The binder covered a patch on the SRPBCC family protein of Rhodococcus zopfii where two loops lay beside a helix. One loop offered a glycine and a phenylalanine, the other an aspartate and accessible backbone, and the helix presented leucines among charged residues.

Target sequence: MASVTREITIAADADRAWQVLGDFTDGPVRMAPGFVLDSVLSEPGVRTVTFADGTVLREREITVDGRGRRLVYAIVGGTAPPEHDNASIQVSPLTDGRCTVTWTHDVLPAEFAPAWGRNMELVLDLFQKTLEGAQGIST

Starting nanobody: QVQLQESGGGLVQAGGSLRLSCAVSGISVSKSIMYWYRQAPGKQRELVAIILAKGVTRYADSAKGRFTISRDNTKNTVYLQMDNLKPEDTAVYYCNALRLGKEYWGQGTQVTVSS

Modelled complex:
Amino acid sequence: MASVTREITIAADADRAWQVLGDFTDGPVRMAPGFVLDSVLSEPGVRTVTFADGTVLREREITVDGRGRRLVYAIVGGTAPPEHDNASIQVSPLTDGRCTVTWTHDVLPAEFAPAWGRNMELVLDLFQKTLEGAQGIST
Amino acid sequence: QVQLQESGGGLVQAGGSLRLSCAVSGISVSKSIMYWYRQAPGKQRELVAIILAKGVTRYADSAKGRFTISRDNTKNTVYLQMDNLKPEDTAVYYCNALRLGKEYWGQGTQVTVSS
């Protein structure tokens, strides 16, 4: 399957989650501290994201919709990039003051999807712990 | 050729300790993200612990306070020290590496905790 989705519930309101995700330049480091080492806007509309394993990905902004709390981006280059990768992250408020974060990658070739799914789970766990005040990363 | 070889599993009584090792060849553990996963019979494989290339560690809630991930860069080996073991820790434990966007898995080592 060339599509992979992961969802998590965070004990934080949607605006707090969106303040991180909607920051296209710095969002990746803030979302996944320690897993993402650096994120910079390397040309208009493209962030270059550096991961702790030495991977570098170039990610093109497609949509940053603050009203809908939706981010869409595509992987357009970097270290052994997929042929095609479009990603969306949706933040949705819950009635009890929590939020959900739903992240989808549509990727080719489909063999990327399992590894993407495992990394997405890790990143969402890091994000949840960061927003909830949990100290999951030691230096 | 990249290889990850786990060892140190076995049978231990509840409350006991084990130290798992993952000997790595073909990639550097100091430049990789290294993971321990486990899989109990009939369950999904789950994350136990992570050590990032910069040495930062993370643990699943079930492992916090009992398990310690570490590495020896000279031996290119990653360890999982497991203390105060419980029957629910019974699983096959896997070493996993991410380096330059590629994943590598070991064959697993069985840990069995008897009551």

Numbering is sequential along each chain and follows no antibody scheme. All structures and binding changes were computed predictions, not measurements.

At the start, binder I33 in CDR1 rested against target F35, A52 and D53. In CDR2, I50 met target L122, L52 covered target G34 and F35, and R58 reached target L126. CDR3 residues 99 to 101 hydrogen-bonded to target D53 and T55, while E103 formed a salt bridge with target R118. Each trial altered the best design so far, called the template.

## Trial 1: positions 58 and 101

R58F with G101N was expected to improve binding greatly. N101 kept glycine's backbone bonds, while its side chain lay against target T55 and W116 and hydrogen-bonded to the backbone of target T79 and A80. F58 left target L126 and only grazed G136. The contacts suggested asparagine as the main contributor, though neither swap was isolated. This variant became the template.

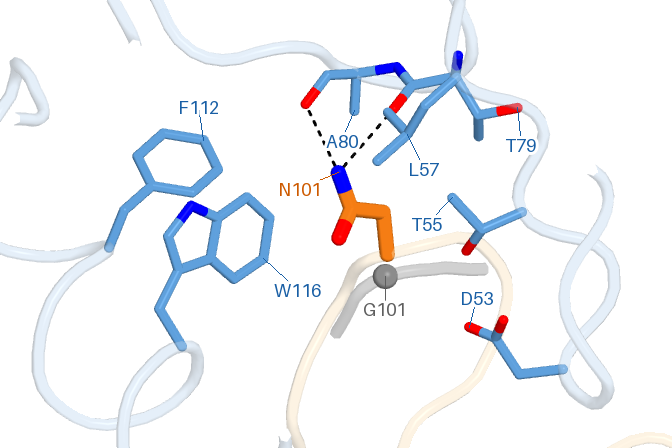
G101N near target D53, T55, T79, A80 and W116, with the old residue gray, the new orange and the target's blue. Throughout, dashed lines are the polar contacts of just the one model drawn; some don't hold up in repeat predictions, and the text doesn't count them.

## Trial 2: positions 33, 54, 55 and 58

With I33Q, K54W, G55Y and F58H, predicted binding stayed about where it was. Q33 kept isoleucine's partners, W54 spread from target L37 onto V29, P33 and G34, and H58 met target L122 and D125. Y55 found no lasting partner. The binder shifted and CDR3 lost some backbone bonding, perhaps cancelling the gains. The template was kept.

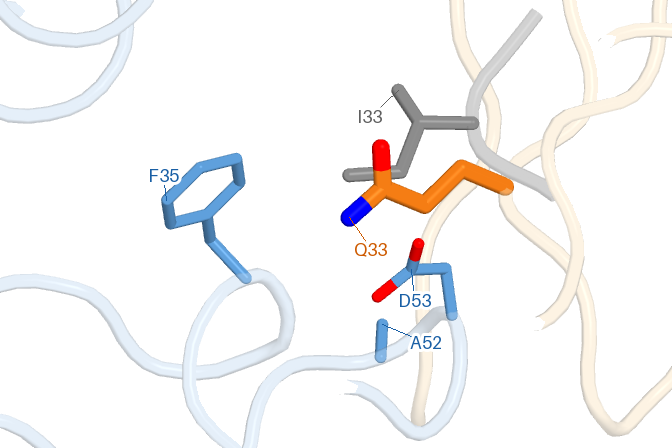
I33Q beside target F35, A52 and D53.

## Trial 3: positions 55, 58, 99 and 103

In modelled binding, the G55Y, F58L, R99L, E103S variant was impaired. L58 settled against target L122, L126 and K129, but L99 could not supply arginine's hydrogen bond to the target D53 backbone, and neutral S103 lost the salt bridge to target R118. These polar losses probably outweighed the added packing.

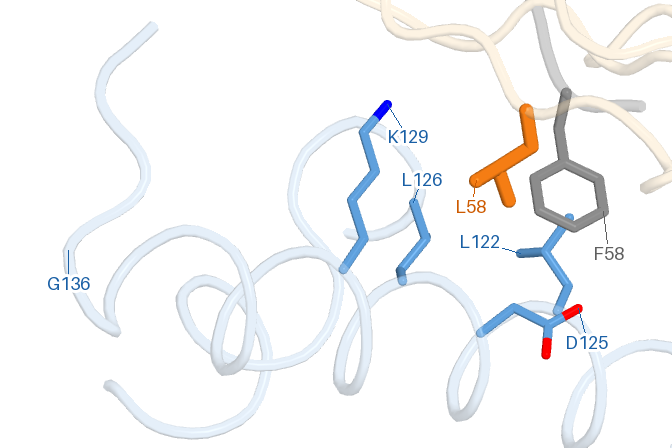
F58L among target L122, D125, L126 and K129.

## Trial 4: positions 58 and 100

F58R and L100K, applied to the template, yielded a far looser predicted binder. L100 had lain against target G54 and bonded through its backbone to target D53. Both swaps added positive charge, but the variant could not be placed reliably, so no contacts explained the loss.

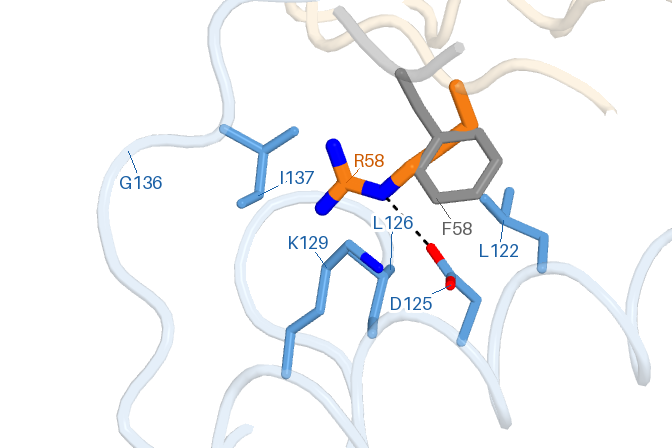
F58R near target L122, D125, L126 and K129.

## Trial 5: positions 31, 54, 57 and 98

K31A, K54L, T57S and L98R in the binder were expected to lower affinity sharply. K54 had touched target L37, T57 had bonded to the target S138 backbone, and L98 had leaned on target D53. No dependable complex emerged. Arginine may have been too long for leucine's place, though any of the swaps could have contributed.

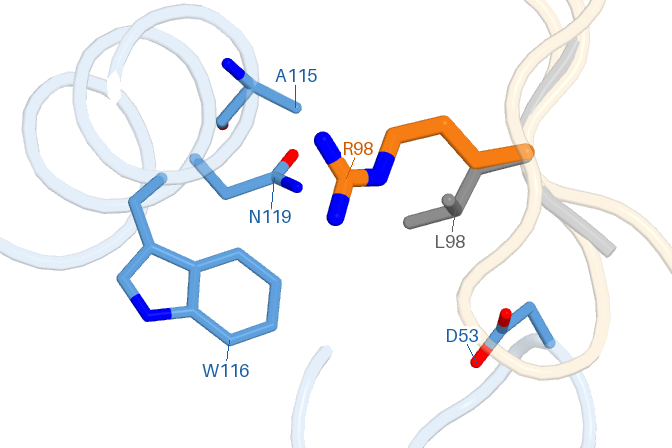
L98R, overlaid on the template's pose, near target D53, W116 and N119.

## Trial 6: positions 50 and 100

I50V with L100N was expected to improve binding. The smaller V50 still reached target L122. N100 gave up contact with target G54 but kept the bonds to target D53, which came from the main chain and did not require leucine. These contacts did not explain the gain. Both swaps entered the template.

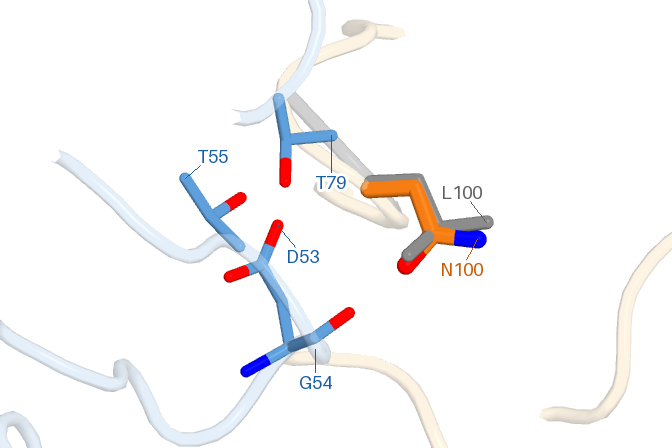
L100N beside target D53, G54, T55 and T79.

## Trial 7: positions 55, 58, 100 and 101

When it came to G55D, F58R, N100K and N101G, predicted binding got better. F58 had by now lain against target L122, D125 and K129. Arginine spanned target L122, L126 and K129 and formed a salt bridge with D125, despite the like charge of K129 nearby. K100 touched target G54, G101 surrendered asparagine's side-chain contacts, and D55 had no steady partner. Elsewhere, binder A53 gained a backbone bond to target G34, and binder L52 reached target L126.

R58 and K100 had fared badly together in trial 4, so their effect apparently depended on binder positions 50, 55 or 101. This variant became the template.

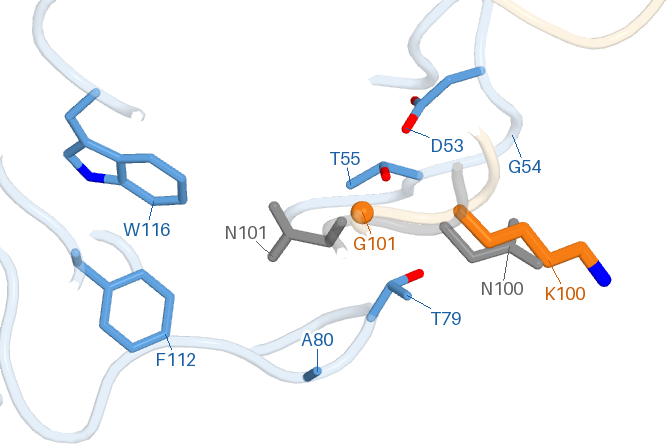
N101G and N100K near target D53, G54, T55, T79 and W116.

## Trial 8: positions 50 and 52

The V50Y, L52M variant was severely impaired in computed binding. V50 had touched target L122, while L52 linked target G34 and F35 to L126 on the helix. The variant found no reliable placement. Tyrosine may have crowded this hydrophobic junction, or flexible methionine may have fitted it poorly.

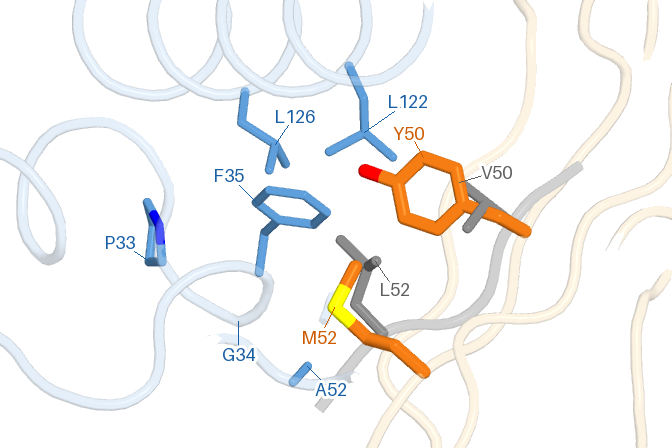
L52M and V50Y among target G34, F35, L122 and L126.

## Trial 9: positions 52 and 100

L52Q and K100T yielded a much looser binder in the prediction, with no clear docking position. Glutamine put a polar amide where leucine had met target F35 and L126, a plausible cost. Threonine, which branches next to the backbone, might also have disturbed the main-chain bonds to target D53.

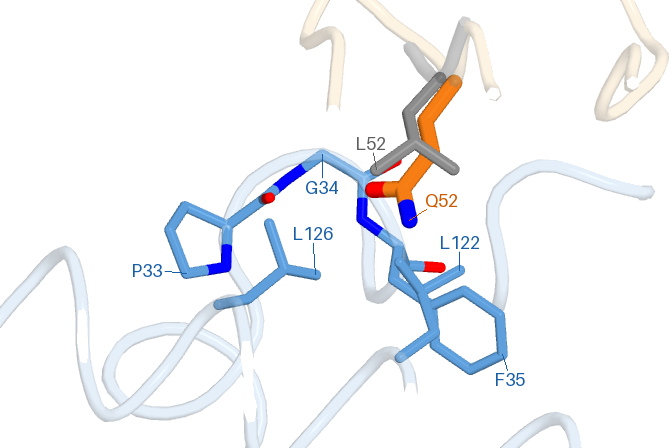
L52Q, overlaid on the template's pose, near target G34, F35 and L126.

## Trial 10: positions 35, 56, 99 and 101

Y35L, V56T, R99K and G101D were expected to lower affinity greatly. Y35 had brushed the target helix and V56 had touched target G34, while R99 and G101 bonded to target D53. The new complex was too uncertain to read, but placing an aspartate near that acidic residue may have caused repulsion.

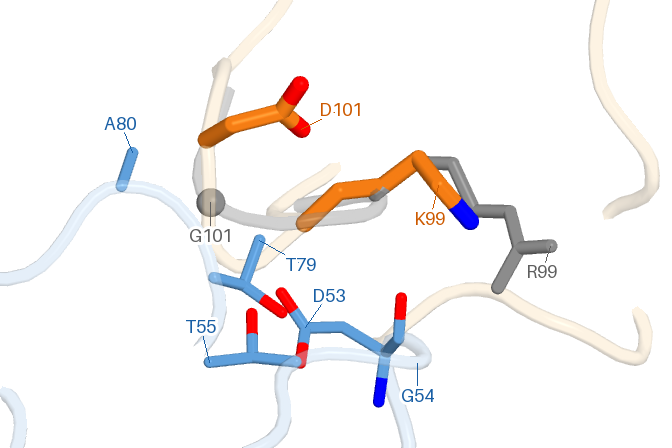
G101D and R99K, overlaid on the template's pose, near target D53, G54 and T55.

## Trial 11: positions 52 and 58

L52T with R58G was expected to weaken binding severely. Both original side chains had contacted target L126, and glycine could not replace arginine's salt bridge to target D125. No trustworthy arrangement was found, possibly because too little side chain remained to grip the helix.

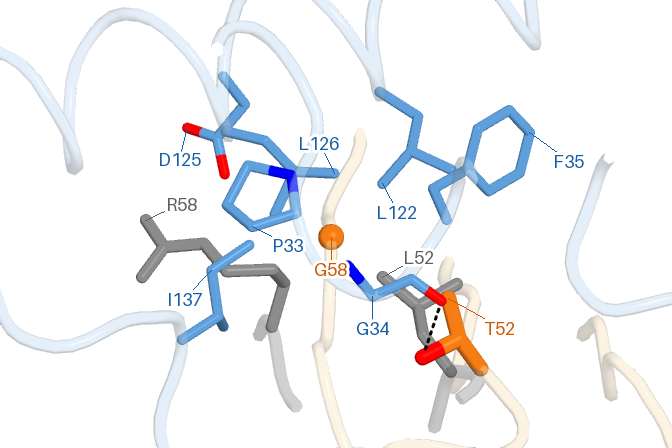
L52T and R58G near target F35, L122, D125 and L126.

## Trial 12: positions 53, 56, 98 and 101

With A53Y, V56L, L98F and G101K, modelled binding got far worse. A53 and V56 had sat against target G34, and L98 and G101 against target D53. Every swap added bulk where the chains approached closely, so crowding was a reasonable inference, though the variant's position remained unresolved.

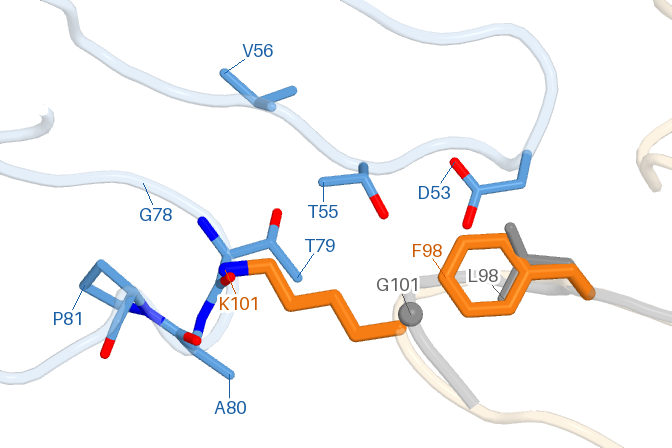
L98F and G101K, overlaid on the template's pose, near target D53, T55 and T79.

## Trial 13: positions 31, 53, 58 and 103

In predicted binding, the K31T, A53G, R58L, E103D variant was essentially unchanged. T31 stayed peripheral, G53 kept the backbone bond to target G34, and D103 preserved the salt bridge to target R118. L58 lost the pairing with target D125 but still covered L122, L126 and K129. New hydrogen bonds from binder Y37 and N96 to target R118 may have compensated. The template stood.

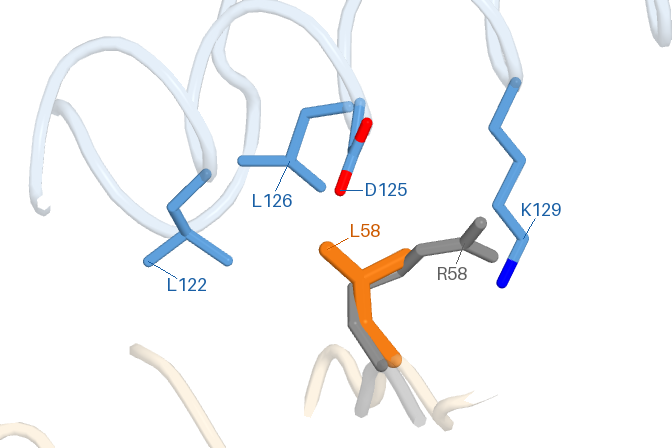
R58L beside target L122, D125, L126 and K129.

## Trial 14: positions 53 and 58

A53I and R58Y yielded a far looser modelled binder. I53 lay against target L37 and A52 and lost the backbone bond to target G34, while Y58 retained only target L126. Binder L52 and V56 also lost contacts. Because an earlier template had tolerated an aromatic ring at 58, displacement of CDR2 by isoleucine seemed the likelier cause.

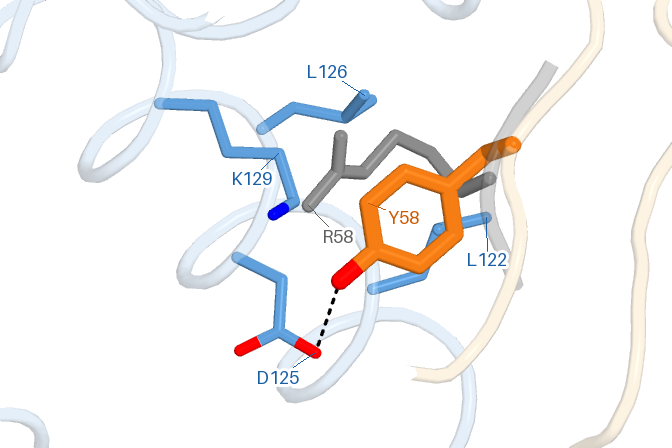
R58Y beside target L122, D125, L126 and K129.

## Trial 15: positions 50 and 52

V50I and L52I were expected to reduce affinity sharply. I50 still met target L122, but I52 no longer reached target L126, and binder R58 slipped off target L126 and K129. Earlier templates had carried I50, which pointed tentatively to position 52. Isoleucine matches leucine in size but branches earlier, so shape seemed to matter as well as hydrophobicity.

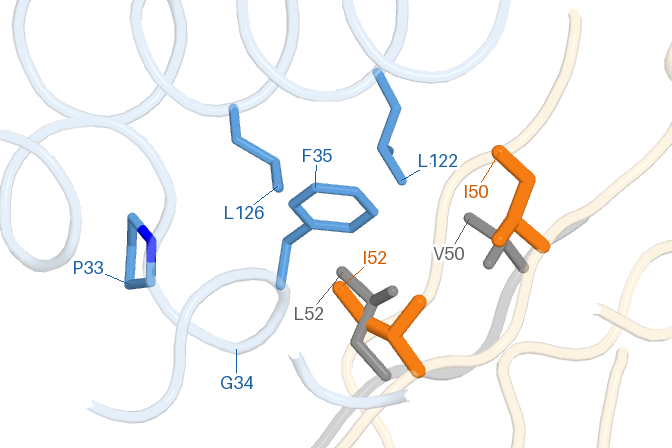
L52I and V50I among target G34, F35, L122 and L126.

## Trial 16: positions 58 and 100

R58L with K100N was expected to leave binding much as it was. L58 rested on target L122, D125 and L126, and N100 kept the backbone bonds to target D53. As in trial 13, the salt bridge at 58 appeared dispensable when leucine covered the helix. Neither swap was carried forward.

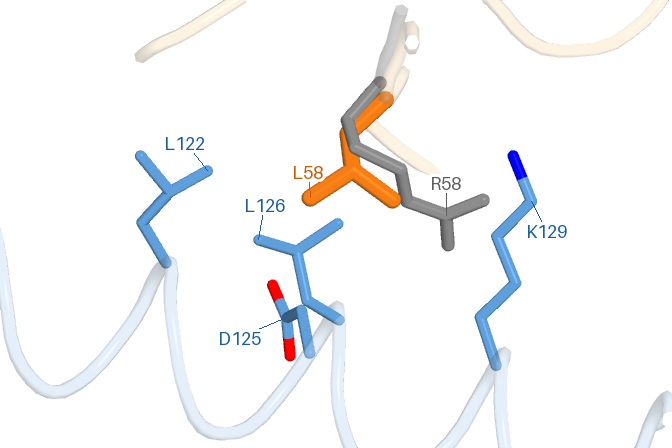
R58L against target L122, D125, L126 and K129.

## Trial 17: positions 32, 53, 99 and 103

With S32R, A53H, R99D and E103Q, computed binding got much worse, and no convincing complex formed. R32 and H53 added bulk near the target loops, D99 put negative charge where arginine had bonded to target D53, and Q103 removed the charge that paired with target R118. Any of these could have been responsible.

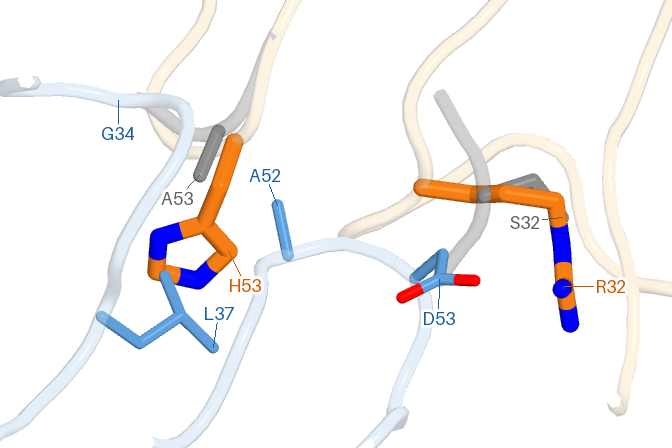
A53H and S32R, overlaid on the template's pose, near target G34, L37, A52 and D53.

## What the predictions favored

The best design came from trial 7 and was predicted to bind far better than the start. Because positions 58 and 101 had reverted, its net swaps were I50V, G55D and L100K, none of them tested alone.

Final nanobody: QVQLQESGGGLVQAGGSLRLSCAVSGISVSKSIMYWYRQAPGKQRELVAVILAKDVTRYADSAKGRFTISRDNTKNTVYLQMDNLKPEDTAVYYCNALRKGKEYWGQGTQVTVSS

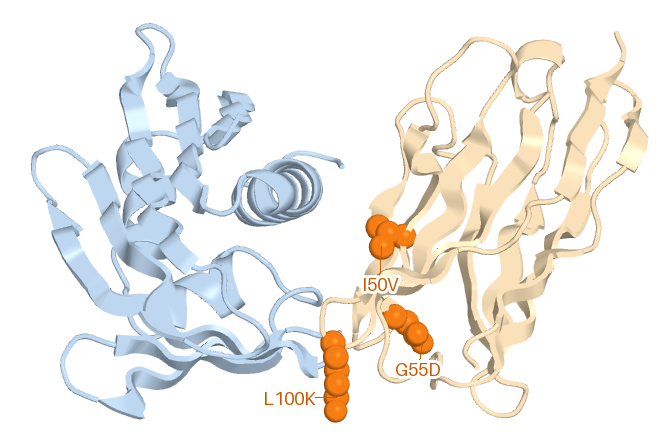
The final complex, with the target pale blue, the binder pale orange and side chains differing from the start as orange spheres.

The predictions favored a closely fitted hydrophobic center over target F35, L122 and L126, formed by binder I33, a compact V50 and leucine at 52. Every variant replacing that leucine fared far worse, although each carried another swap. Binder position 53 suited alanine or glycine, bonding through its backbone to target G34, and position 58 suited arginine or leucine against the helix.

In CDR3, they favored L98 and R99 at target D53, backbone bonds from 100 and 101 to the same stretch, and an acidic residue at 103 facing target R118. Position 100 accepted leucine, asparagine or lysine depending on context, and 101 accepted glycine or asparagine. Judging from combined swaps, the changes to avoid were bulk at binder 50, 53 or 98, charge at 101, and loss of L52, R99 or the negative charge at 103.